# Designing a minibinder against an AMIN-like domain

The surface covered by the binder is made mostly of loops, with a tryptophan and a proline side by side, a glycine-rich turn, and a neighboring strand that carries a phenylalanine. It belongs to an AMIN-like domain-containing protein from Nocardioides, and the binder is a three-helix protein of 91 residues. None of these binders has been made or tested, and all structures and binding effects are predictions.

Target sequence: MRPQQGRGSGEPVVLTDVRVTRHRNDDRIVLEFSGTGTPGWNVEYVDEALLEGSGETVDLEGTSTLQVSASNTTWPASDYYSGPTRLCGTDAIPAVHVAGTFEGYTQVLAGLDGVRPFRVHSLTRPARLVIDIGD

Starting binder: GLPPFSDAEIERLARENVRLQWAQRYRDLEREYLASDPGSPEALARYQRKLQRKRQYEQRQFQRMLRYGQTPQGQAELHLLAEFLERLAAQ

In silico complex, binder last:
């Protein structure tokens, strides 16, 4: 699968929530942000689940790893993500690891059951990155 | 804008940065140990090995944060962190 990219703009945004849900026809990962700007993104399959910053490899369920990297982000804020590091997923997305923000990039790693097509789009008010994962 | 932090201030703030970001990772590891057979020699040895490795990775991230703190972008983040820490202390 080809990487999908998008540009961010404006003031850096802060990750506030990550959700993983099953819909009738696909599975969805949402990164939600606060602030007035928009995040950039790079979403691609990677060979290893490596944490940015430390280089630690994490044990993430699934047979493939999808990396969601949001740019134009920051973290020292009271509404910065306070949820669990490891999210329970769906059958298609056994687990999601929220690595957090480092050096302006926010990293989320999804363990998937096989390599699947995906689409990325952004929403506003609040800023969100939406990754739809098909079959 | 704001005056740059000294090397000593960068080191202190980088340490706080990593401490805040890694706190949950250490809590998760401890929770894993307590959910196993805590107190057994095998479970304790596994926990201690994982803890030692995690401290090594934390140190690598700390070193990266020191270098990042020397950049204008890193300085801006450290100023936000300093303000954030002041607000926490006031609560």
């Amino acid at each position: 699968m080809r990487p999908q990219q998008g540009r961010g703009s404006g003031e850096p945004v802060v990750l506030t929530d990550v959700r993983v849900t099953r819909h009738r026809n696909d599975d969805r990962i949402v990164l939600e942000f606060s602030g007035t700007g928009t995040p950039g993104w790079n979403v691609e399959y990677v060979d290893e689940a490596l944490l940015e910053g430390s280089g630690e490899t994490v044990d993430l369920e699934g047979t493939s790893t999808l990396q969601v990297s949001a740019s134009n982000t920051t973290w020292p804020a009271s509404d910065y993500y306070s949820g669990p590091t490891r999210l329970c997923g769906t059958d298609a997305i056994p687990a999601v690891h929220v690595a957090g923000t480092f050096e302006g990039y926010t990293q989320v790693l999804a363990g998937l059951d096989g390599v699947r097509p995906f689409r990325v789009h952004s929403l506003t008010r609040p800023a969100r990155l939406v990754i739809d994962i098909g079959d | 804008g704001l005056p740059p932090f000294s090397d000593a201030e960068i080191e202190r703030l980088a340490r706080e940065n990593v401490r805040l970001q890694w706190a949950q990772r250490y809590r998760d590891l401890e929770r894993e140990y307590l959910a196993s057979d805590p107190g057994s020699p095998e479970a304790l040895a596994r926990y201690q090995r994982k803890l030692q490795r995690k401290r090594q990775y934390e140190q690598r991230q700390f070193q990266r944060m020191l270098r990042y703190g020397q950049t204008p972008q890193g300085q801006a983040e450290l100023h936000l962190l300093a303000e954030f820490l002041e607000r926490l202390a006031a609560q």

At the start, binder helices 1 and 3 gather around target W75 and P76, while helix 2 lies across target G53 to E56, F102 and E103. Mutations always refer to the binder, and each round modifies the running best, initially the starting design.

1. Taken together, Q21M/D28E appear to strongly disfavor binding in the prediction. In helix 1, Q21 packs against target W75 and hydrogen-bonds to the backbone of target T101, while D28 only grazes target T85. Methionine cannot keep that bond, but the mutant has no reliable pose, and neither mutation can be singled out.

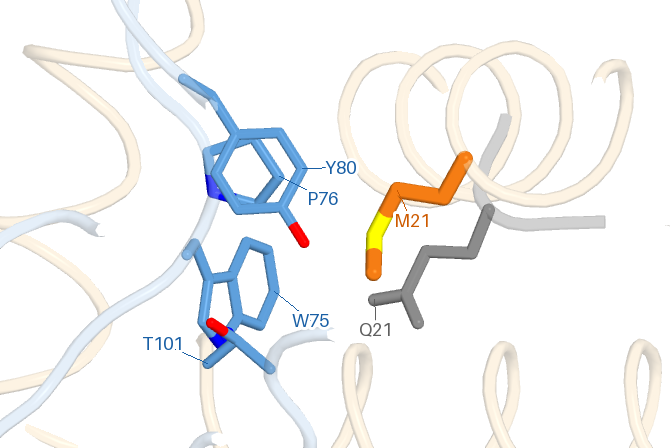
Q21M near target W75, P76, Y80 and T101, with the old side chain gray, the new one orange and target residues blue. Only one of the repeated predictions is pictured each time, with dashes for its possible hydrogen bonds; the discussion ignores those that don't recur across predictions.

2. For the binder carrying L81H, the predicted association is heavily disfavored relative to the running best. L81, in helix 3, rests against target W75 and P76. The mutant cannot be placed with confidence, which suggests that, with these neighbors, a polar ring is a poor substitute for the leucine.

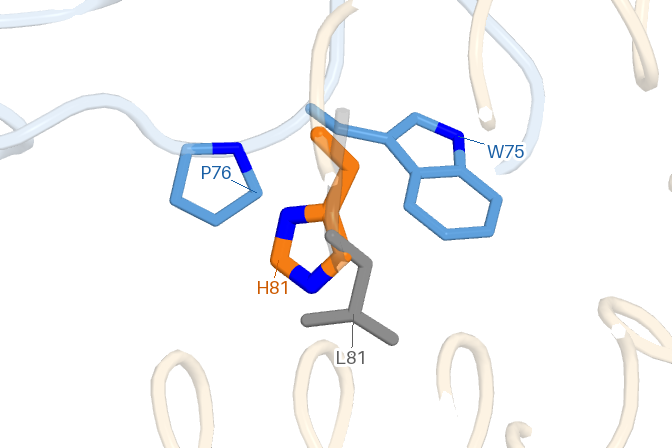
L81H beside target W75 and P76.

3. D28E, compared with the running best, is predicted to enhance affinity. The extra methylene apparently gives the carboxylate the reach it lacked: E28 packs against target T85 and hydrogen-bonds to both its side chain and its backbone. Helix 3 gives up some contacts with target W75 to A77, yet D28E is carried forward. The result also points to Q21M as the liability in round 1.

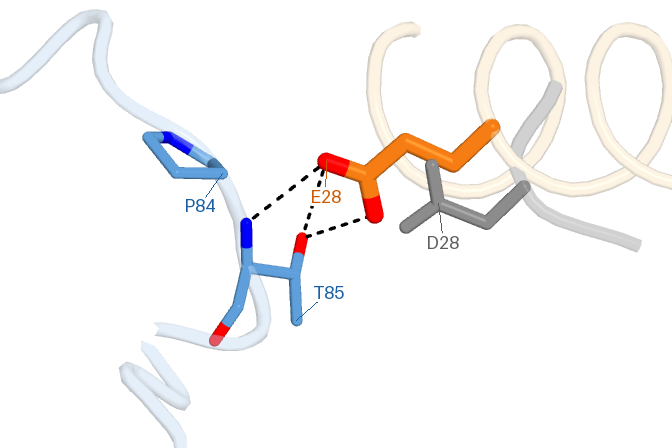
D28E beside target P84 and T85.

4. As a pair, N17F/L81H appear to disfavor binding in the model. F17, in helix 1, extends the asparagine's contact with target W75 to P76. H81 stays against W75 and forms hydrogen bonds to target T74 and the backbone of W75 and P76. These added contacts do not explain the decline, and the pair is dropped.

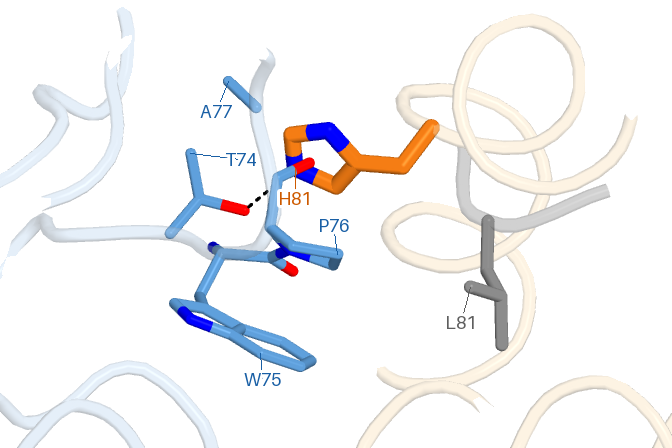
L81H with target T74, W75, P76 and A77.

5. For the binder carrying N17F/M65E, the computed association is disfavored relative to the running best. F17 touches only target W75, as the asparagine does. In helix 2, M65 packs against target F102, whereas E65 hardly reaches it, and binder R64 loses its hold on target G53. Trading a nonpolar contact for a carboxylate with no partner may account for the loss.

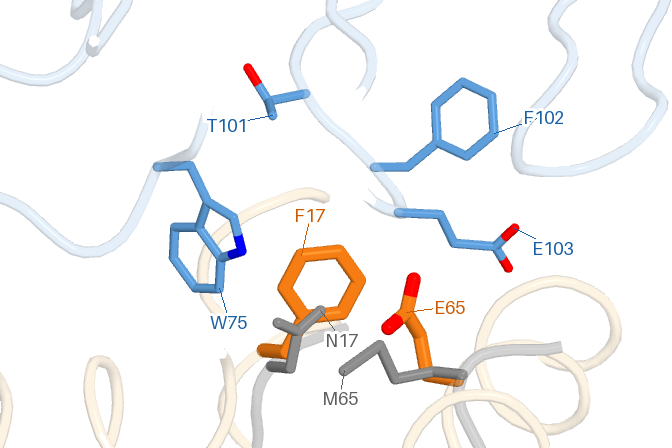
N17F/M65E near target W75, T101, F102 and E103.

6. N17F/Q21M/M65E/L81H, compared with the running best, is predicted to enhance affinity. The binder shifts its pose. F17 covers target W75 and P76, and M21 leaves W75 to lie against target P76, Y80 and T101. E65 now hydrogen-bonds to W75, presumably at the indole NH, while packing against W75 and target F102. H81 packs against W75 and bonds to target T74, and binder Y68 and L78 also close in on the tryptophan.

Each of these mutations has already appeared in a losing design, so their value seems to depend on one another and on the new pose. All four are carried forward as a set.

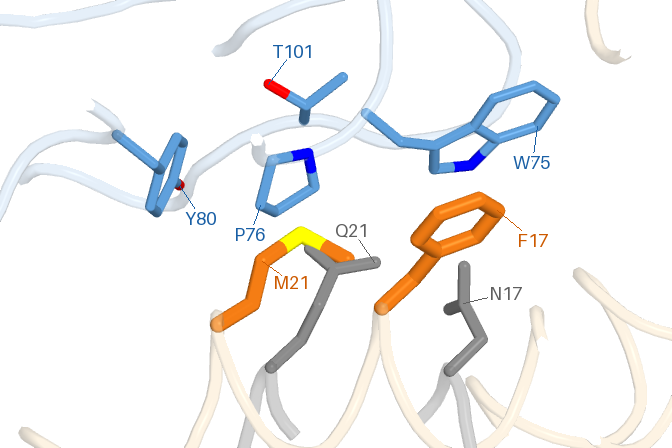
Q21M and N17F with target W75, P76, Y80 and T101.

7. Taken on its own, Q73R appears to strongly disfavor binding in the prediction. Neither side chain at this helix 3 position makes a lasting contact with the target. The effect seems indirect: binder F17 and M21 come away from target P76, and binder E65 loses its hydrogen bond to target W75.

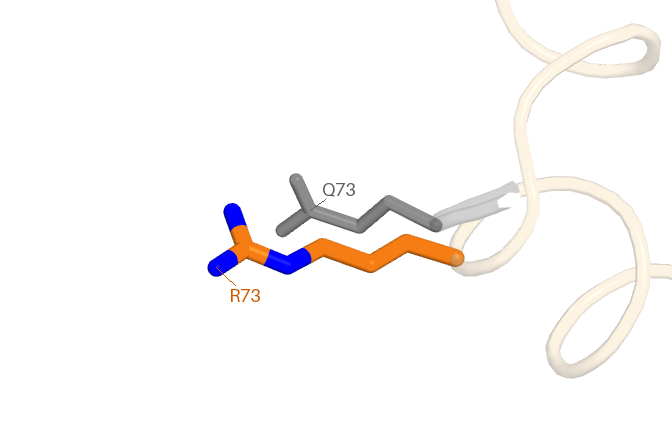
Q73R, with no target residue close enough to show.

8. For the binder carrying L66A, the modelled association is disfavored relative to the running best. This helix 2 position has no steady contact with the target before or after, so the interface offers no explanation. The leucine may help support the binder's own fold.

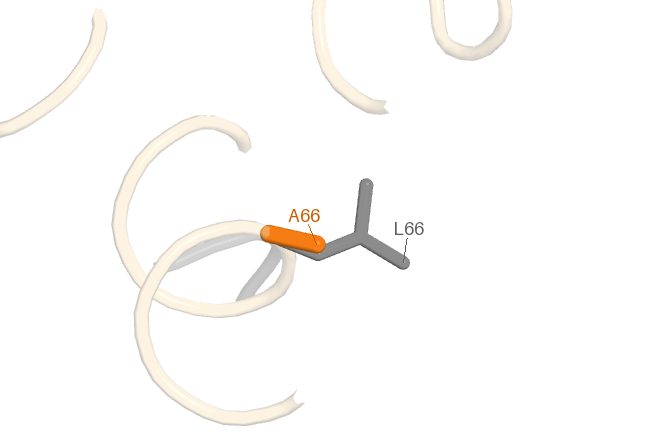
L66A, with no target residue nearby.

9. Q73R/E83D, compared with the running best, is predicted to reduce affinity sharply. R73 now brushes target N72, T73 and G104, while position 83, also in helix 3, stays off the interface. As in round 7, binder M21 leaves target P76 and binder E65 loses its bond to target W75. Shortening the acid at 83 does not rescue the arginine.

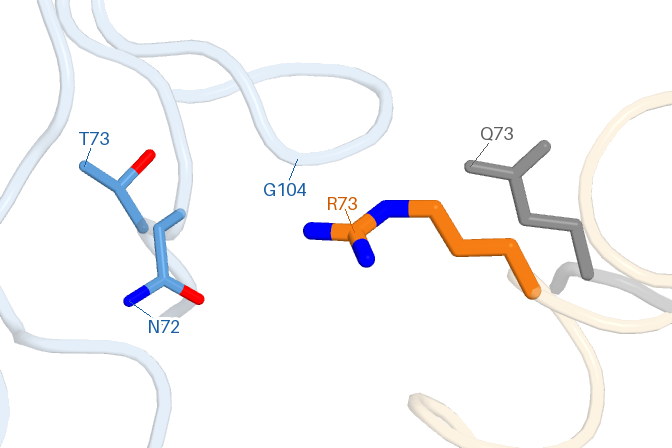
Q73R near target N72, T73 and G104.

10. Taken together, R60K/L88A appear to strongly disfavor binding in the model. Arginine and lysine at position 60, in helix 2, both just skim target S54. L88, near the end of helix 3, lightly touches target A77, S78 and D79, which alanine no longer reaches. These direct changes seem too small to explain the result, but binder E65 again parts from target W75.

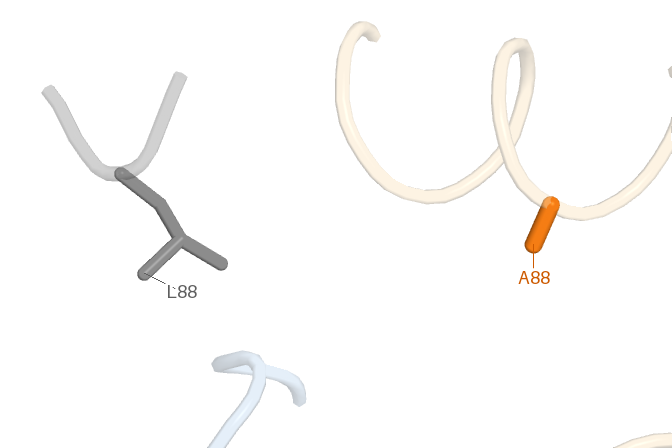
L88A, with the old binder laid onto the new pose and no target residue close enough to show.

11. For the binder carrying R25Y/Y57K/E65Y/H81V, the predicted association is heavily disfavored relative to the running best. Four interface residues change at once. R25 contacts target T85 and the backbone of A99, Y57 lies across target S54 to E56, and E65 and H81 hydrogen-bond to target W75 and T74, respectively. No dependable pose emerges, and the cost cannot be divided among them.

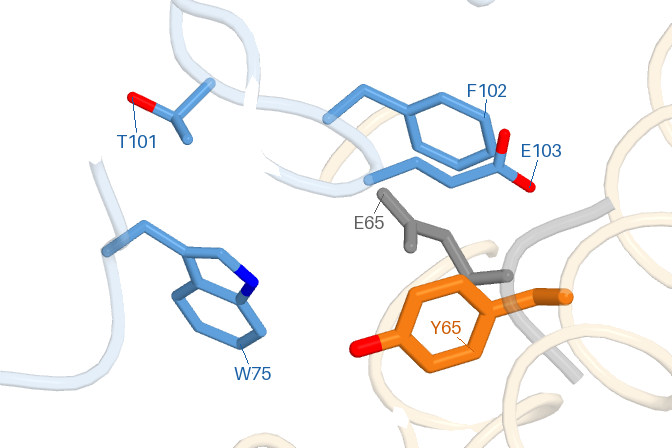
E65Y near target W75, T101, F102 and E103.

12. G69F, compared with the running best, is predicted to reduce affinity. Neither residue at this helix 2 position holds a contact with the target. However, binder L20 and M21 slide from target P76 to W75, and binder E65 loses its hydrogen bond to W75. A bulky ring in place of glycine may alter how the helices sit together.

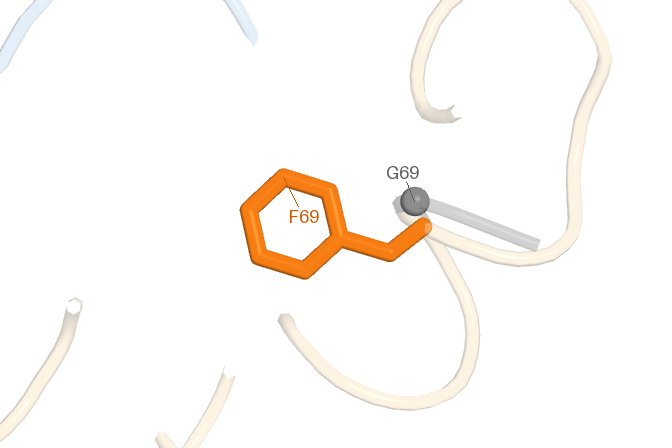
G69F, with no target residue within reach.

13. Taken on its own, E65A appears to strongly disfavor binding in the prediction. Alanine still touches target W75 but cannot hydrogen-bond to it, and it no longer reaches target F102. Farther away, the salt bridge from binder K54 to target E56 disappears, as do contacts with target S54 and G55. This single mutation is the most direct evidence that E65 helps secure the pose adopted in round 6.

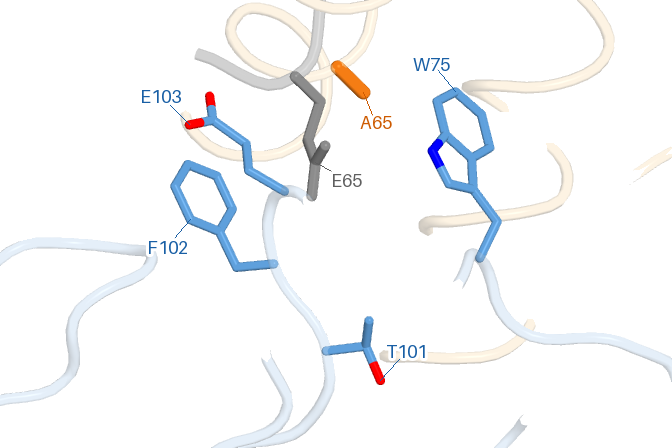
E65A with target W75, T101, F102 and E103.

14. For the binder carrying K54I/Q73R, the computed association is favored over the running best. I54, in helix 2, gives up the lysine's salt bridge to target E56, and neither it nor R73 makes a steady target contact. Binder R25 and R53 both pair with E56 instead. Because Q73R alone fares badly, K54I makes the difference in this background, perhaps by freeing the acid for the two arginines. K54I is not tried alone, and both mutations are carried forward.

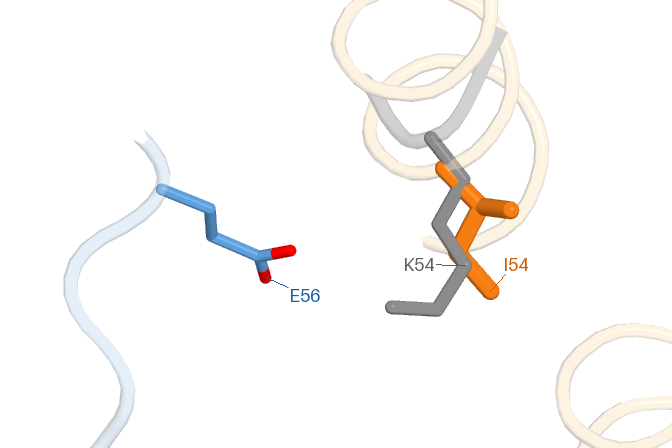
K54I near target E56.

15. F17M/H81N, compared with the running best, is predicted to reduce affinity sharply. M17 keeps the phenylalanine's contacts with target W75 and P76. N81 keeps the hydrogen bond to target T74 but loses the histidine's packing against W75 and its bond to that residue's backbone. The T74 bond alone is apparently insufficient, although the loss of either ring could be responsible.

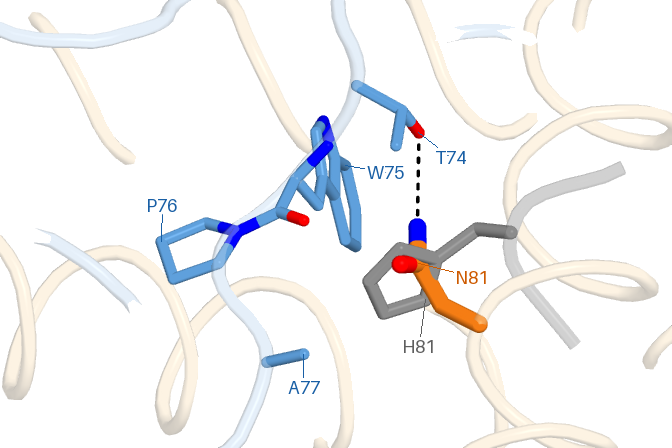
H81N with target T74, W75, P76 and A77.

16. As a group, R31E/Q61F/L80A/F84Y appear to strongly disfavor binding in the model. R31, in helix 1, is off the interface, while Q61, in helix 2, lies against target G53 and S54. In helix 3, L80 touches target P12, and F84 nestles among target E11, V14, S34, G35 and A77. Added bulk at 61, lost packing at 80 or a hydroxyl at 84 could each be costly, but the pose is too uncertain to say.

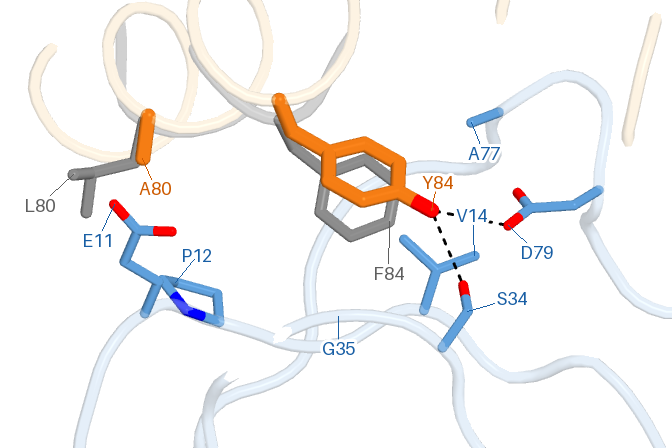
F84Y and L80A with target E11, P12, V14, S34, G35, A77 and D79.

The best design overall is that of round 14, which carries N17F/Q21M/D28E/K54I/M65E/Q73R/L81H. It is predicted to bind far better than the starting design, and its interface is modelled with confidence.

Final binder: GLPPFSDAEIERLAREFVRLMWAQRYRELEREYLASDPGSPEALARYQRKLQRIRQYEQRQFQRELRYGQTPRGQAELHLHAEFLERLAAQ

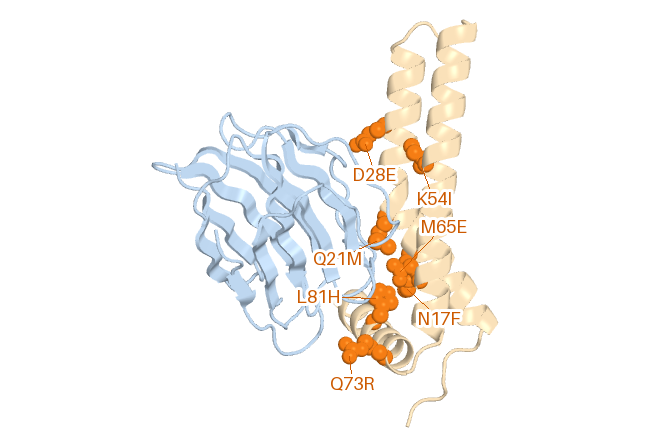
The final complex, with the target pale blue, the binder pale orange and the side chains that differ from the start shown as orange spheres.

The predictions favor a binder that surrounds target W75 and P76. Binder F17, L20 and M21 supply nonpolar cover for the proline, while F17, Y68, L78 and H81 enclose the tryptophan. Two polar side chains complete this site: a glutamate at 65 that bonds to W75, and a histidine at 81 that bonds to target T74 and the W75 backbone. The residues at 17, 21, 65 and 81 are favored as a set, since the partial combinations tried all lose.

Around this center, the predictions favor a glutamate at 28, long enough to reach target T85, and arginines at 25 and 53 facing target E56, with isoleucine at 54 when 73 is arginine. Binder Y57, Q61 and R64 cover the target's glycine-rich turn, F84 sits by target V14 and A77, and R87 pairs with target E11, although none of these is tested alone. The changes to avoid are trimming E65, exchanging the rings at 17 and 81 together, and introducing Q73R without K54I. Positions off the interface also need care, because L66A and G69F both weaken predicted binding without steadily touching the target.